# Designing a minibinder for putative enoyl-CoA hydratase 1

The target is putative enoyl-CoA hydratase 1: MRVFTSLDEVAEAAGQELGTSDWVEIDQQRVDTFAEATGDHQWIHVDVERAKDGPFGGTIAHGYLTLSLVPWLGSSVFSFDTPGAKLNYGVNKVRFPSPVLVGSRIRATVTLGEVTDIAAGKQATVRYTIEIEGAAKPACVAESVVLLLTD

The starting binder is: QSAEEILKDFTDFFLKKLREYDDDEDAEELAEELYDFFLKKLENGENDEKVLQNFFDYFDWLFFN

Computed backbone of the complex, before any changes:
């Protein structure tokens, strides 16, 4: 696990790969819970019997579910233990190259991107590549933007 | 217009739009995989309207998640 204790440490690590998380399973219960929370009950995600006859042989996770797991997957890879507030400012480019078949395992490889000065501290980009066990293409490639404020 | 023509015309239009925006090669490949899968369903005599609806449902996920 990579731990940053100052804004200077974060800036010095710009461009570095920070590590890879453990595998986690995406099960139907998680997908069903996400469908309920978001109101997206499209049959391709929740209708197990119908999806068996589909192009992927089973239900698939929402792309937004995979994206929403980024903070959880990243939490075992690195930590910004810097003294000021940390704000999830947004996301930049997000892509979903391959569907996540329910029952698959995923994991994240995390890279620190650019770190730039702002009036209240620093802005960092964090890149995530979410891979699917046994698949040639990732489930998700995403770049998050975090503000690391001075206290 | 036949269901096969609708599948092809929509897929071709979509691939053209992807290329105009410095496209995602993975999205192109997945779109072609969906096209091939549902074309086989039509060729096997499955109901045209149901096949088209399922095709658009997966395409909608592909591009809007």
């Amino acid at each position: 696990m990579r731990v940053f204790t100052s804004l200077d440490e974060v800036a010095e690590a710009a461009g570095q790969e920070l590590g890879t998380s453990d595998w986690v399973e995406i099960d139907q219960q998680r997908v069903d819970t996400f469908a309920e929370a978001t109101g997206d009950h499209q049959w391709i995600h929740v209708d197990v019997e119908r999806a068996k006859d589909g192009p992927f042989g089973g239900t698939i996770a929402h792309g937004y579910l995979t994206l929403s797991l980024v903070p959880w997957l990243g939490s075992s890879v690195f930590s910004f233990d810097t003294p000021g507030a940390k704000l999830n400012y947004g996301v930049n480019k997000v892509r979903f190259p391959s569907p996540v078949l329910v029952g698959s395992r995923i994991r994240a490889t995390v890279t620190l991107g650019e770190v730039t000065d702002i009036a209240a501290g620093k802005q960092a980009t964090v890149r995530y590549t979410i891979e699917i066990e046994g698949a040639a293409k990732p489930a998700c490639v995403a770049e998050s933007v975090v503000l690391l404020l001075t206290d | 217009q036949s269901a096969e023509e609708i599948l092809k015309d929509f897929t071709d239009f979509f691939l053209k739009k992807l290329r105009e925006y410095d496209d995602d090669e993975d999205a192109e490949e997945l779109a072609e995989e969906l096209y091939d899968f549902f074309l086989k369903k039509l060729e096997n005599g499955e109901n045209d309207e149901k096949v088209l609806q399922n095709f658009f449902d997966y395409f909608d996920w592909l591009f809007f998640n």

All structures and binding changes here are computed predictions, unconfirmed by measurement.

## Helix 2 and the C-terminus

How does L30M rate as a change to the starting binder, our first template? Most likely neutral for predicted binding, so the template stays. Binder L30, in helix 2, rests against target P99. Methionine keeps that contact and reaches target F56, while binder D57 gains a salt bridge to target R50, all without a clear benefit.

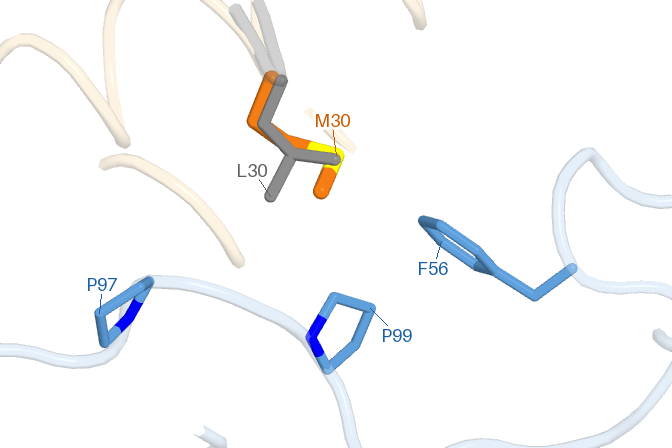
L30M, with the old side chain gray, the new one orange, and target F56, P97 and P99 blue. Throughout, dashed lines are the polar contacts of just the one model drawn; the text goes by what most predictions agree on, which may be fewer bonds.

What is the expected effect of L30K+N65S? It is expected to diminish binding. Lysine trades nonpolar packing against target P99 for a hydrogen bond to the target's F96 backbone, and serine loses the C-terminal asparagine's contact with F96. Elsewhere, binder W61 gains a hydrogen bond to target H45, but binder D24 loses its salt bridge to target R95. Neither substitution can be blamed alone.

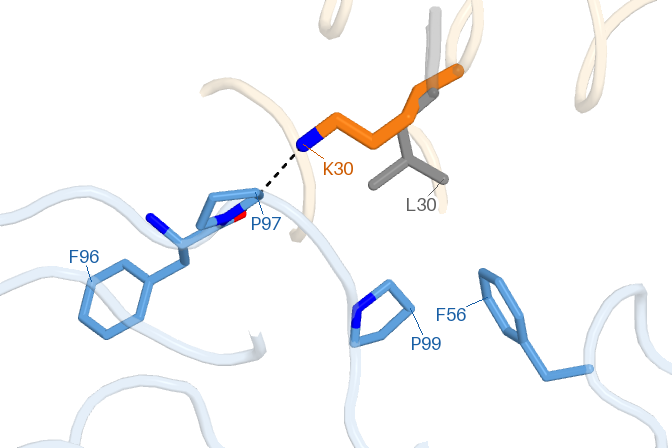
L30K beside target F56, F96, P97 and P99.

Is F37N+N65Y worse at binding than the template? Yes, it is predicted to be far worse. Binder F37, in helix 2, lies against target G54 and P55, and binder N65 against target F96. The pair removes one aromatic ring and adds another, but the variant cannot be placed reliably, so its contacts are unknown.

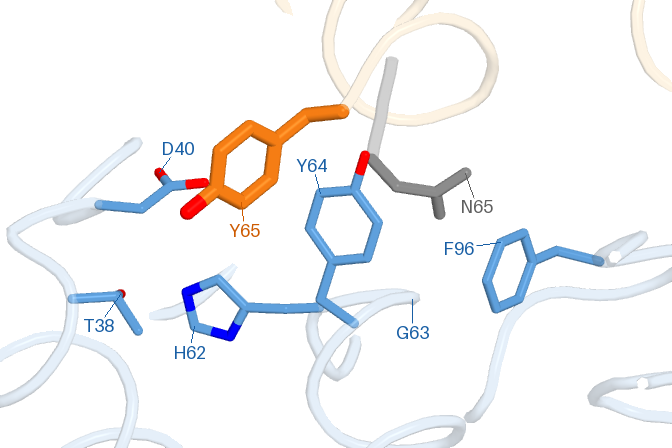
N65Y laid onto the template's pose, near target D40, G63, Y64 and F96.

## Helix 3 and its neighbors

Is binding tighter or looser after D26L+E33Y+D57E+Y58R? Much looser, by prediction. Binder D26 normally pairs with target K137, while in helix 3, D57 hydrogen-bonds to target W43 and Y58 nestles among target W43, I44, P55 and F56. Losing a salt bridge and putting a charge into that nonpolar patch could both hurt, but no trustworthy pose emerges and the four effects cannot be separated.

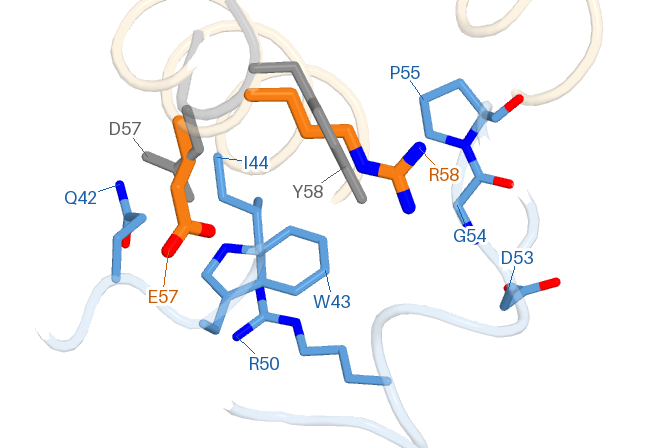
Y58R and D57E laid onto the template's pose, near target Q42, W43, I44 and P55.

How does N65Y rate on its own? Very harmful to predicted binding, most likely. Asparagine touches target F96, whereas the tyrosine variant has no dependable binding position. The ring may be too bulky for this site. This substitution could account for the loss with F37N+N65Y, leaving the effect of F37N unknown.

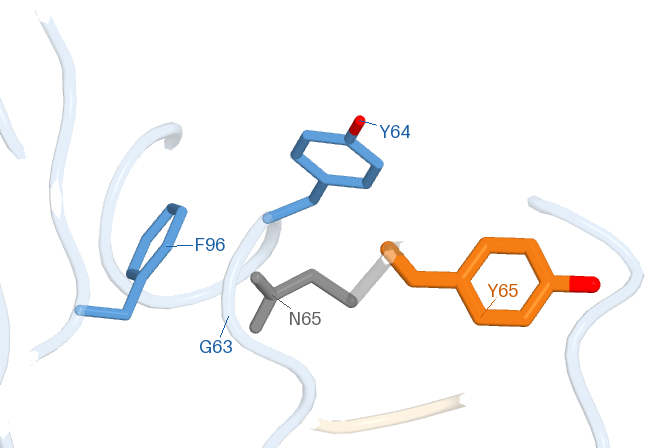
N65Y laid onto the template's pose, beside target G63, Y64 and F96.

What should Y58A do to binding? It is expected to weaken it greatly. Alanine removes the ring that meets target W43, I44, P55 and F56, and the complex becomes uncertain. Binder Y58 therefore appears to be an anchor.

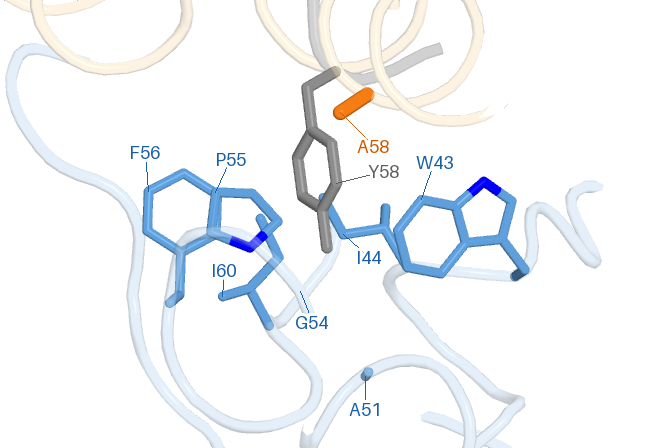
Y58A among target W43, I44, P55 and F56.

Does F37Y bind better or worse than the template? Worse, in the prediction. Tyrosine preserves the packing against target G54 and P55 and adds hydrogen bonds to the backbone of target D53 and G54. These contacts do not explain the loss, though stripping water from a hydroxyl can cost more than its new bonds repay.

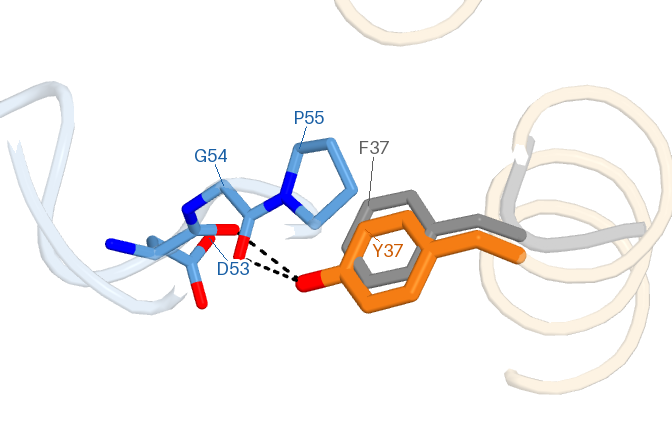
F37Y beside target D53, G54 and P55.

Tighter or looser after F59M? Predicted binding is tighter, and this variant becomes the template. Neither side chain at this helix 3 position makes lasting contact with the target, so any benefit is presumably indirect, perhaps through the binder's own packing.

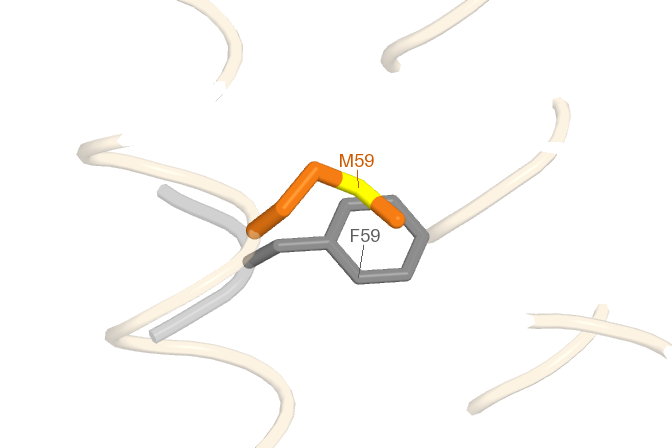
F59M, with no target residue close enough to draw.

How does Y58M rate? Most likely very harmful to modelled binding. With methionine replacing the ring against target W43, I44, P55 and F56, no convincing complex forms. Taken with Y58A, this suggests that the patch needs a broad aromatic surface, beyond mere hydrophobicity.

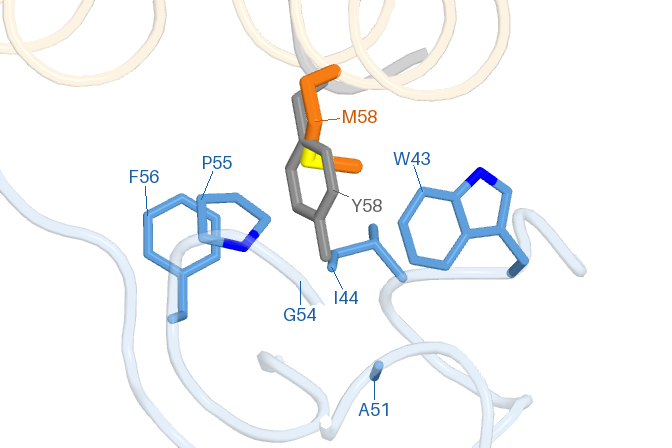
Y58M among target W43, I44, P55 and F56.

## The rim of the interface

What effect is expected from L30M+N65Q? The pair is expected to enhance binding, and both join the template. Binder N65 only grazes the target in the F59M design. The longer glutamine settles against target F96, and its backbone hydrogen-bonds to that of target G63. Binder M30 touches target F56 and P99, as leucine by now also does, while binder L34 loses contact with F56. The earlier neutral round with L30M points toward glutamine, but N65Q is not tested alone.

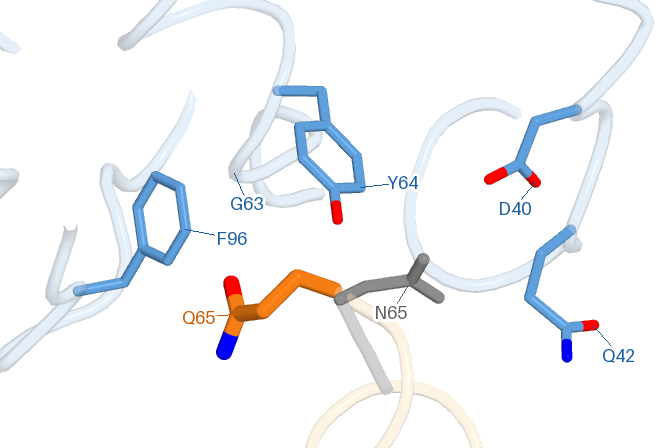
N65Q near target G63, Y64 and F96.

Is E29W+N54V worse at binding than the template? Yes, it is predicted to be worse. On helix 2, tryptophan leans against target K137 but gives up glutamate's salt bridge to it. On helix 3, valine still touches target W43 but loses asparagine's hydrogen bond to target R50. Either polar loss may matter, despite a new backbone hydrogen bond between binder D57 and target Q42.

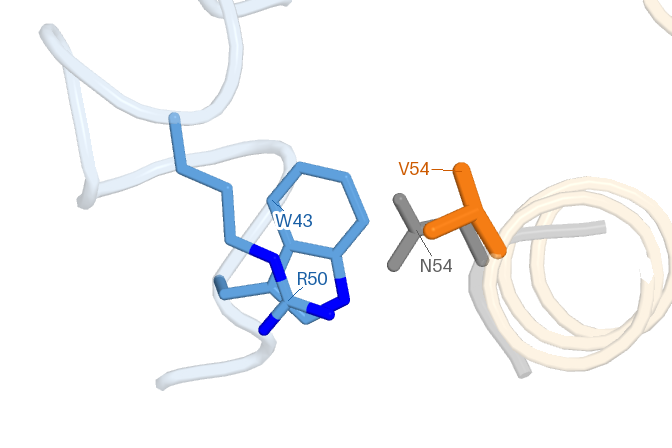
N54V beside target W43 and R50.

Does D22L+D26I+N54L+F64L tighten or loosen binding? It loosens predicted binding sharply. Binder D22 and D26 form salt bridges with target R95 and K137, binder N54 hydrogen-bonds to target R50, and binder F64 just brushes target Y64. Nonpolar replacements cannot make those polar links, a plausible cause, although the variant's placement is uncertain and no substitution is isolated.

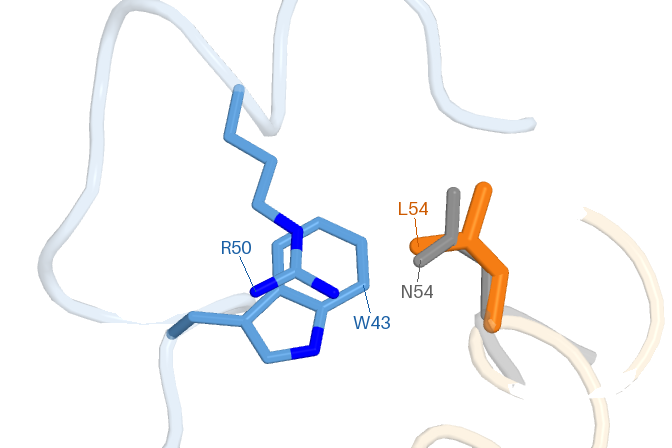
N54L laid onto the template's pose, beside target W43 and R50.

## The aromatic center

How does Y58W+W61E rate? Very harmful, most likely, to computed binding. Binder W58 retains tyrosine's partners and adds target I60. Binder W61 covers target I44, F56, I60 and P99, and glutamate keeps only I44 of these, hydrogen-bonding to target H45 but approaching the like charge of target D40. Binder Q65 also loses its contacts, and D24 its salt bridge. Lost packing and repulsion are plausible causes, but Y58W may share the blame.

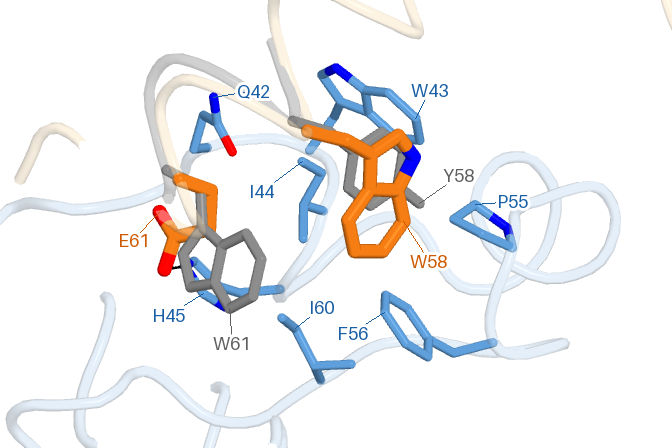
Y58W and W61E among target W43, I44, H45, F56 and I60.

## The flank of helix 2 and the outer surfaces

What is the expected effect of Y35A? Essentially none is expected, and the template stays. Neither residue at this helix 2 position steadily touches the target. New contacts elsewhere, binder L34 with target F56 and binder Q65 with target G63, bring no evident gain.

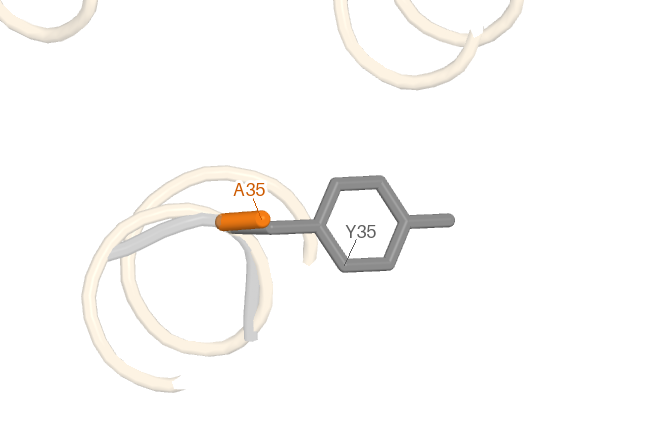
Y35A, with no target residue near enough to show.

Is D12E+D23P+E33Y+N47D worse at binding than the template? No, it is predicted to be better, and all four are carried forward. Binder E33 has no stable target partner, whereas tyrosine lies against target P55 and hydrogen-bonds to its backbone. Binder P23, in a loop, skims target R95, while positions 12 (helix 1) and 47 (a loop) make no steady contact. Aromatic rings pair well with proline, making Y33 an appealing but unproven explanation.

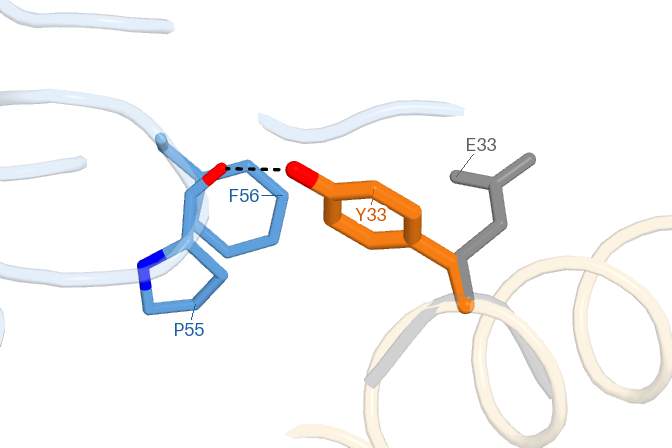
E33Y beside target P55 and F56.

Tighter or looser after E4A? Neither, really, by prediction, so the template is unchanged. This helix 1 position holds no lasting target contact with either side chain.

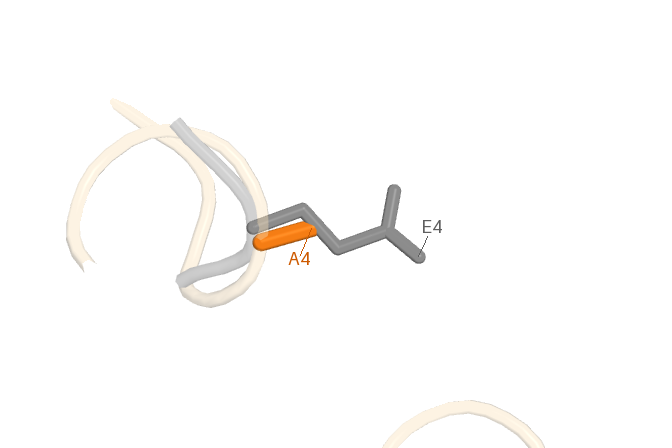
E4A, with no target residue within drawing range.

## The whole interface

The best design carries D12E+D23P+L30M+E33Y+N47D+F59M+N65Q and is predicted to bind far better than the start, with a confidently modelled interface.

Its sequence is: QSAEEILKDFTEFFLKKLREYDPDEDAEEMAEYLYDFFLKKLENGEDDEKVLQNFFDYMDWLFFQ

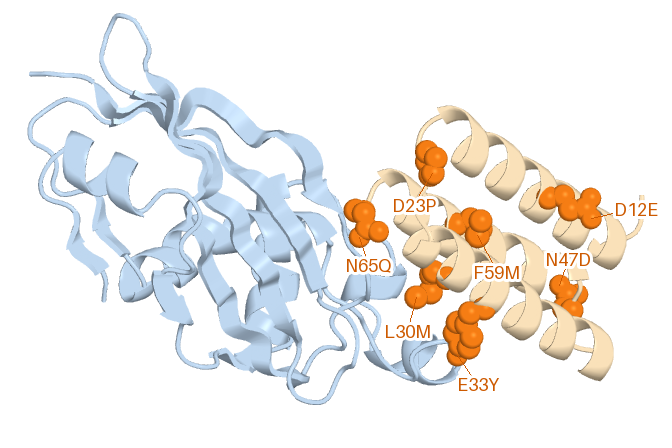
The final complex, with the target pale blue, the binder pale orange and side chains that differ from the start as orange spheres.

The predictions favor an aromatic center, with binder Y58 and W61 covering the target patch of W43, I44, P55, F56, I60 and P99. Alongside it, binder Y33, L34, F37 and F38 supply rings and nonpolar surface around target P55, and methionine or leucine at binder position 30 meets target F56 and P99.

At the rim they favor polar partners: acidic binder D22 and D24 for target R95, binder D26 and E29 for target K137, and hydrogen bonds from binder K41, N54 and D57 to target D53, R50 and W43, respectively. Glutamine suits the binder's C-terminus, beside target G63 and F96, and methionine is preferred to phenylalanine at binder position 59.

They disfavor alanine or methionine at binder position 58 and tyrosine at 37 or 65. On the weaker evidence of combined substitutions, they also discourage charges at binder positions 30, 58 and 61, and nonpolar replacements for the rim's salt bridges and hydrogen bonds.